# Fitting a two-helix minibinder to a PIN domain protein

The surface this binder covers combines hydrophobic side chains from helices and loops with scattered charges of both signs. It belongs to a PIN domain-containing protein from the DPANN group.

Target sequence: MKRYQDKPTILAHFLTKCGIDTNVLVDLILYPSSKEYFEQRGYSFPDKCLCITRQVLGETKGVLIHKYGFSEEKADKEIKAILDLFFIEILPYVSVYDDIEEVERIGKKYSLNEEDIRIIYSFWKCNLKLVIVRDRAFEKTCEELNIQTVVWPIFP

Starting binder: QTEDELIDELMSLEADFRRQVRAVLQEGKENPNMSEEEKHARLRRIRKSFMRRIRPVLERLMQ

This is the structural model for those sequences.
């Protein structure tokens, strides 16, 4: 009977925090198919303690209002509902950027914009080892920083 | 309680958690009287219970 793995691997399985970016959060709010997909996988991988930064939260609200025409009240309500549904935490605010240069160098290498560089920096400073992303430049930047990635599919 | 026994307990708790989530999602598909709000409330309780149950086991395993 085969079991399993060593103690560090089991601990990582249950304790790893998983960051999600703005595109993923927006999809979860807008598209029932993305929500259904995530229910099947997010609850099948309970080792993923899902989290966002305050920047991702603010960007999501801005996208809902300015691109998709939500009122502020509706955007706040829908964001709260998704955070509650998937148990998504908001990471502590990162206020000191004195060691951002390596993240900037790698992000610029892959032509990542400054806002996404700051999101990755926050994940890196919070010691995240896993993120769910769609954007390839974001993915490559994370991987070079030793942050594993899960590719988020495209939903209509 | 040995490390192997603690690992077995974690995996059993995870299997129970996944089974509970699947049951709620299936009931939501089949029961027209289950609102989205009730589905979400039940899923939230299941996850909170799961996290509460694995925490002491994880703490012992980390010793």
């Amino acid at each position: 009977m085969k079991r399993y793995q060593d103690k560090p691997t089991i601990l990582a399985h249950f304790l790893t925090k998983c960051g999600i970016d703005t595109n993923v959060l927006v999809d979860l709010i807008l598209y029932p198919s993305s929500k259904e997909y995530f229910e099947q996988r997010g609850y099948s991988f309970p080792d993923k303690c899902l989290c966002i930064t305050r920047q991702v939260l603010g960007e999501t609200k801005g996208v809902l209002i300015h691109k998709y025409g939500f009122s502020e009240e509706k955007a706040d309500k829908e964001i709260k509902a998704i955070l509650d549904l998937f148990f998504i935490e908001i990471l502590p605010y990162v206020s000191v950027y004195d060691d951002i240069e390596e993240v900037e160098r790698i992000g610029k290498k892959y032509s990542l914009n400054e806002e996404d560089i700051r999101i990755i920096y926050s994940f890196w400073k919070c010691n995240l080892k896993l993120v769910i992303v769609r954007d390839r430049a974001f993915e490559k930047t994370c991987e070079e920083l030793n942050i594993q990635t899960v590719v988020w599919p495209i939903f209509p | 309680q040995t490390e192997d026994e603690l690992i077995d307990e974690l995996m059993s708790l995870e299997a129970d958690f996944r089974r509970q989530v699947r049951a709620v999602l299936q009931e939501g598909k089949e029961n027209p009287n289950m609102s989205e709000e009730e589905k979400h409330a039940r899923l939230r309780r299941i996850r909170k219970s799961f996290m509460r149950r694995i925490r002491p086991v994880l703490e012992r395993l980390m010793q």

Every structure here is computed, and every binding outcome is judged from those models rather than measured. Each round mutates the incumbent, the best binder so far, and is compared with it.

## Round 1: L10F, R18A and L61Y

What happens when two leucines become aromatic and an arginine shrinks?

Prediction: Binding is weaker, and the incumbent stays. Binder L10 lies against target F14, R18 hydrogen-bonds to the backbone of target S44, and L61 meets target K7 and L11. The rings may crowd these sites, and alanine cannot make that side-chain bond, but the variant has no reliable placement to confirm either idea.

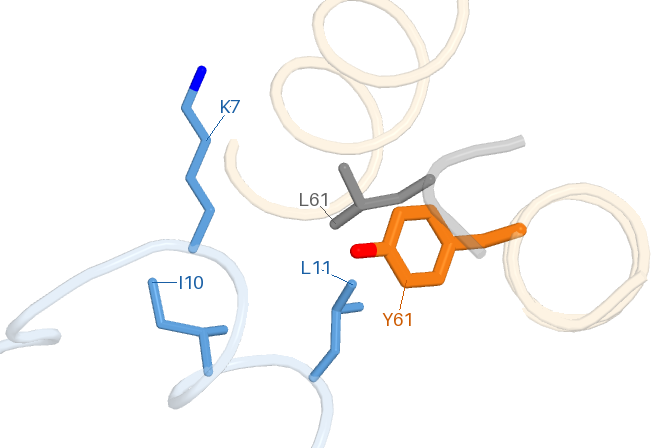
L61Y beside target K7, I10 and L11, with the old side chain gray, the new one orange and target residues blue. In every panel, a dashed line is a polar contact in that particular model; the text goes by what most predictions agree on, which may be fewer bonds.

## Round 2: E3Y and E14D

How does helix 1 respond to replacing two glutamates?

Prediction: The pair is predicted to impair binding and is dropped. Binder E3 forms a salt bridge with target K7, which tyrosine cannot reproduce. Binder E14 hydrogen-bonds to target H13, perhaps beyond aspartate's reach. The variant's position is too uncertain to tell.

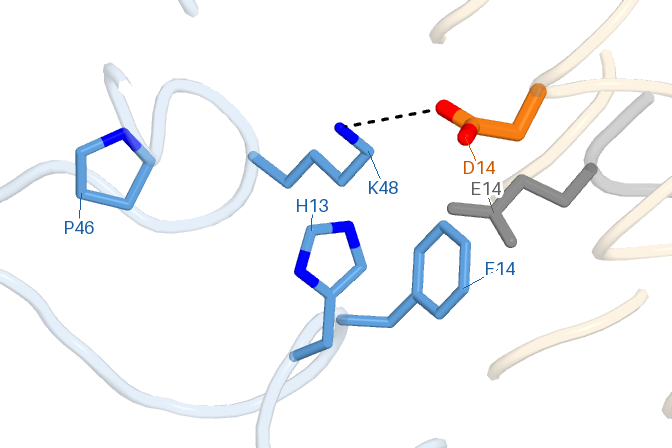
E14D with target H13, F14, P46 and K48.

## Round 3: E36R

What does a charge reversal early in helix 2 do?

Prediction: Predicted affinity increases, making this the incumbent. Binder E36 has no lasting partner, whereas R36 rests against target P32 and forms a salt bridge with target E78. Opposite charges plausibly explain the gain, although the binder also shifts, giving up contacts with target Y43 and E39 and gaining others with target K48.

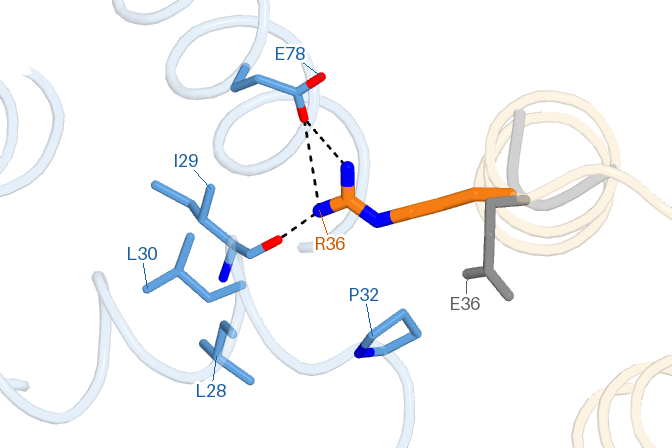
E36R with target L28, I29, L30, P32 and E78, the old binder superimposed on the new pose.

## Round 4: L43Q

How does a polar side chain fare at this helix 2 position?

Prediction: L43Q is predicted to strengthen binding and is kept. Both leucine and glutamine only graze target L85, so local contacts explain little. The benefit may be indirect: binder R44 and R47 gain hydrogen bonds to the backbone of target D84 and L85, respectively.

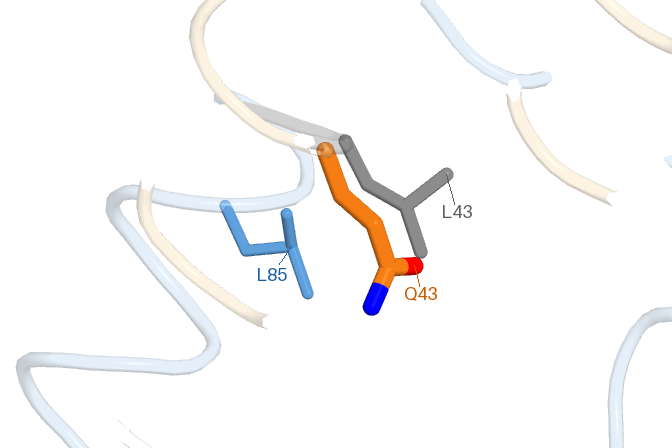
L43Q next to target L85.

## Round 5: L25M, R36Y and R47L

What follows when methionine replaces a leucine and two arginines become neutral?

Prediction: Predicted binding is much weaker, so the incumbent stands. Binder L25 touches target E36, while R36 and R47 form salt bridges with target E78 and D47. Tyrosine and leucine cannot supply those charges, a likely cost, though the variant cannot be placed with confidence.

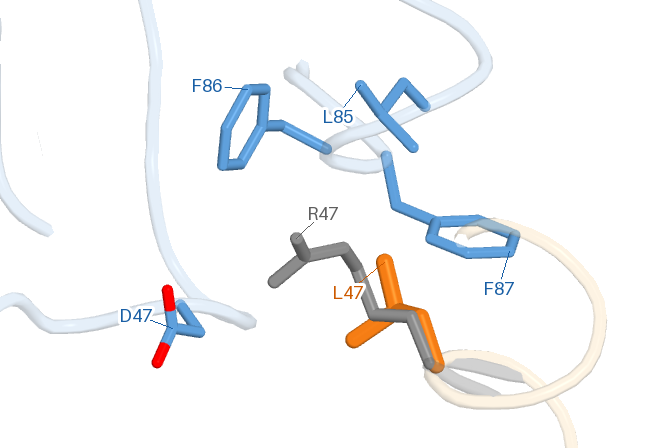
R47L with target D47, L85, F86 and F87, the variant overlaid on the earlier pose.

## Round 6: E3D, V21I and L25I

What do three conservative mutations in helix 1 bring?

Prediction: Together they are predicted to improve binding, and all carry forward. Binder D3 keeps the salt bridge to target K7 and also nestles against it. Binder I21 loses valine's faint contact with target E36, and I25 merely brushes that residue. The closer fit at K7 may help, but no mutation is isolated.

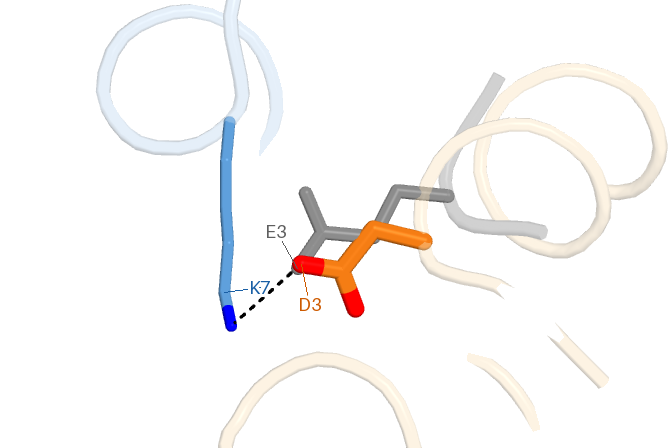
E3D beside target K7.

## Round 7: M62A

What if the methionine ending helix 2 is trimmed?

Prediction: M62A is predicted to diminish binding and is discarded. Alanine still touches target L11, but offers less hydrophobic surface, which may matter. Farther away, binder E37 and R47 lose their salt bridges to target K77 and D47.

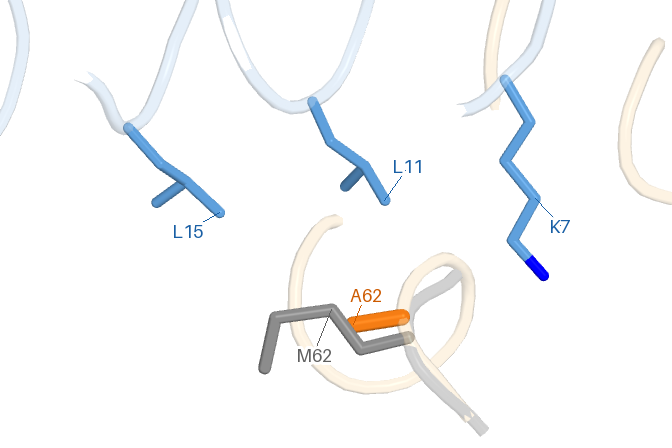
M62A with target K7, L11 and L15.

## Round 8: I25M and R47E

How do a methionine in helix 1 and a charge reversal in helix 2 combine?

Prediction: Predicted affinity decreases sharply, and neither is kept. Binder I25 hardly meets target E36, whereas R47 pairs with target D47 and lies against target F86 and F87. Glutamate would probably repel D47, although no dependable model of the complex emerges.

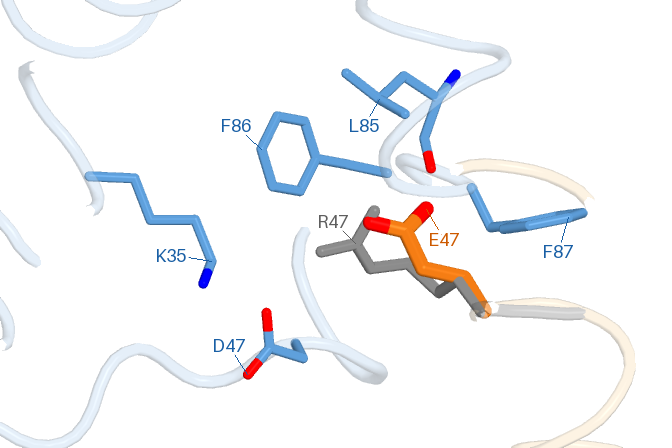
R47E with target K35, D47, L85, F86 and F87, the variant superimposed on the earlier pose.

## Round 9: S49D

What does an extra acid in helix 2 change?

Prediction: Predicted binding is about the same, and the incumbent remains. Neither serine nor aspartate holds a contact with the target, so the new charge presumably finds little to attract or repel.

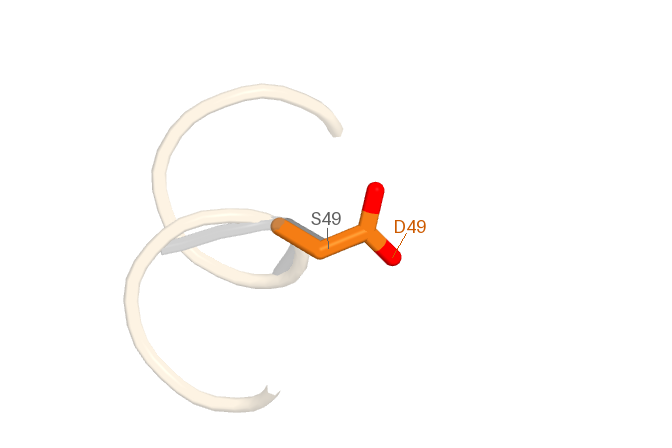
S49D, with no target residue near enough to draw.

## Round 10: L10V, R47N and F50Y

What comes of shortening two side chains and adding a hydroxyl to another?

Prediction: The trio is predicted to weaken binding greatly and is set aside. Binder L10 rests on target F14, which F50 only skims. Valine may fall short there, and asparagine lacks the charge and reach R47 uses at target D47. The variant's placement is unresolved, leaving these explanations tentative.

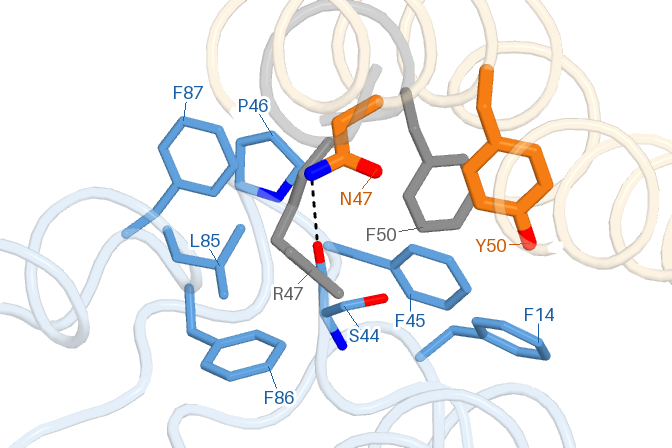
R47N and F50Y with target F14, S44, F45, P46, L85, F86 and F87.

## Round 11: D4M, L58I and L61M

How do new hydrophobic side chains near the binder's ends fare?

Prediction: Binding is far weaker in the model, so the incumbent holds. Binder position 4 moves from target Y4 to Q5. Binder I58 adds target L15 to its F14 contact, and M61 adds target I10 to K7 and L11. Binder E37 loses its salt bridge to target K77, but the contacts do not account for so large a drop.

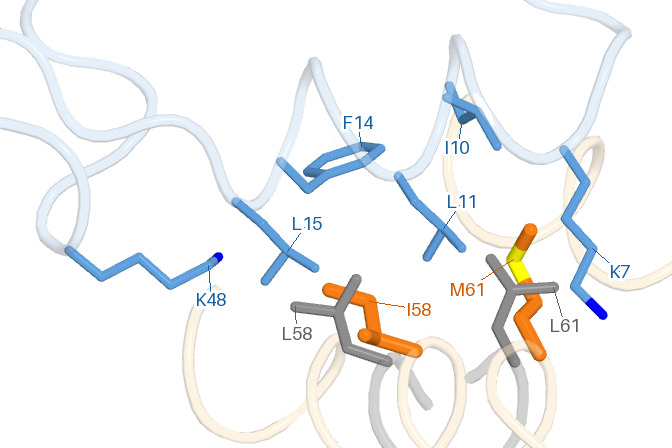
L61M and L58I with target K7, I10, L11, F14, L15 and K48.

## Round 12: E14D, R44E and L61I

What results from a shorter acid, a reversed charge and a leucine isomer?

Prediction: These mutations are predicted to impair binding severely and are dropped. Binder E14 hydrogen-bonds to target H13, R44 touches target D84 and F87, and L61 meets target K7 and L11. Glutamate near D84 may be repelled, and the other swaps alter reach and shape. Without a trustworthy placement, the cause stays open.

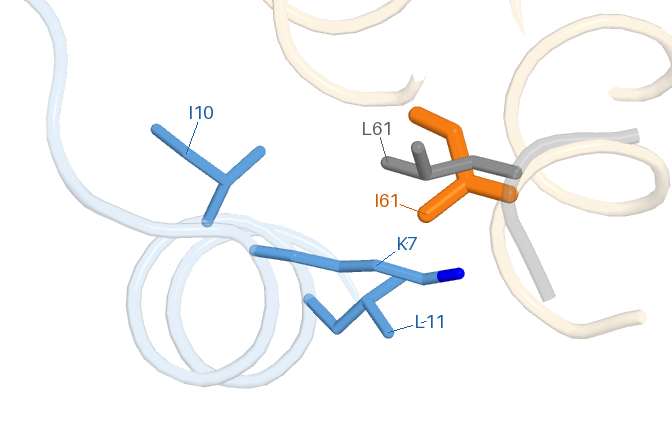
L61I with target K7, I10 and L11, the variant overlaid on the earlier pose.

## Round 13: L61E and M62L

What happens with an acid and a leucine at the end of helix 2?

Prediction: Predicted affinity decreases, leaving the incumbent in place. Binder E61 gains a salt bridge to target K7 but loses the backbone hydrogen bond to it. Binder L62 contacts target L15 instead of L11. The new charge pair may not repay the hydrophobic packing given up around L11.

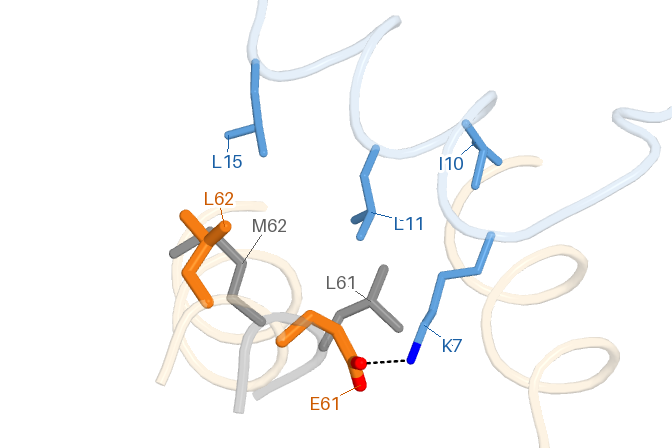
L61E and M62L with target K7, I10, L11 and L15.

## Round 14: F17S and K48V

What is the effect of a smaller side chain in each helix?

Prediction: Predicted binding is essentially unchanged, and the pair is not adopted. Binder S17 loses phenylalanine's contact with target D47, while V48 touches target F87 as lysine did. Binder R47 loses its salt bridge as R22 and I25 gain contacts with target Q40 and S33, so the changes may cancel.

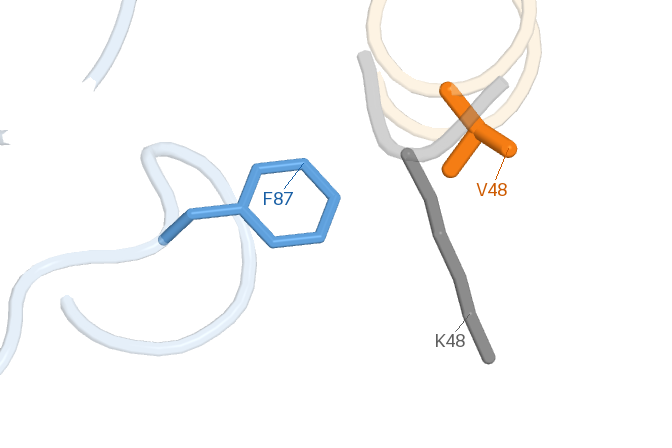
K48V beside target F87.

## Round 15: H40L and K48V

How does that same valine fare alongside a leucine in helix 2?

Prediction: The pair is predicted to boost binding and becomes the incumbent. Binder position 40 moves from target L85 to P32, whose nonpolar ring suits leucine. Binder V48 stays against target F87, and R18 gains a salt bridge to target E36. Neither mutation is tried alone, so the credit belongs to the pair.

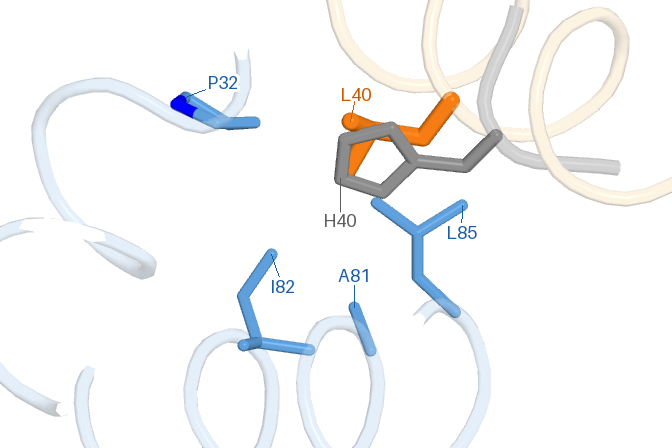
H40L with target P32, A81, I82 and L85.

## Round 16: R47Q

What happens when glutamine replaces this helix 2 arginine?

Prediction: Predicted binding is much weaker, and the incumbent stays. Binder R47 forms salt bridges with target E36 and D47 and lies along target L85, F86 and F87. Glutamine makes only a hydrogen bond to the L85 backbone. This single mutation suggests that arginine's charge and length matter, consistent with the leucine, glutamate and asparagine variants.

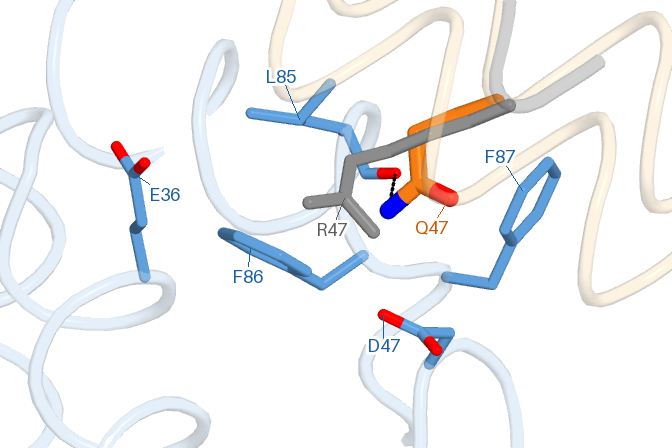
R47Q with target E36, D47, L85, F86 and F87.

## The final design

The best design, from round 15, carries E3D, V21I, L25I, E36R, H40L, L43Q and K48V. Its modelled interface is confident, and its predicted binding is far stronger than the starting binder's.

Final binder: QTDDELIDELMSLEADFRRQIRAVIQEGKENPNMSREEKLARQRRIRVSFMRRIRPVLERLMQ

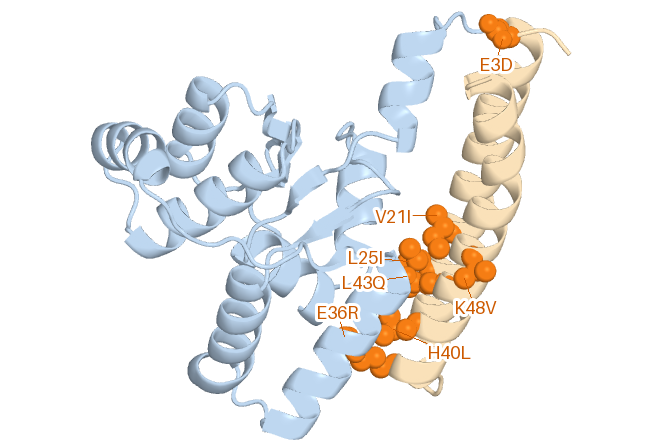
The final complex, with the target pale blue, the binder pale orange and mutated side chains as orange spheres.

## What this target wants

The predictions favor arginine at binder position 47, reaching target E36 and D47 across the L85 to F87 patch, and at position 36, facing target E78. Glutamine is preferred to leucine at binder position 43.

They also favor hydrophobic cover for target I10, L11, F14 and L15, supplied by binder L10, M11, L58, L61 and M62. With evidence only from combined mutations, they support binder D3 beside target K7, E14 at target H13, L40 on target P32 and V48 on target F87.

The models argue against replacing binder R47 or trimming M62 to alanine. Acids facing the target's acidic residues look unfavorable, and every variant that replaces binder L61 fares worse, though always alongside other mutations.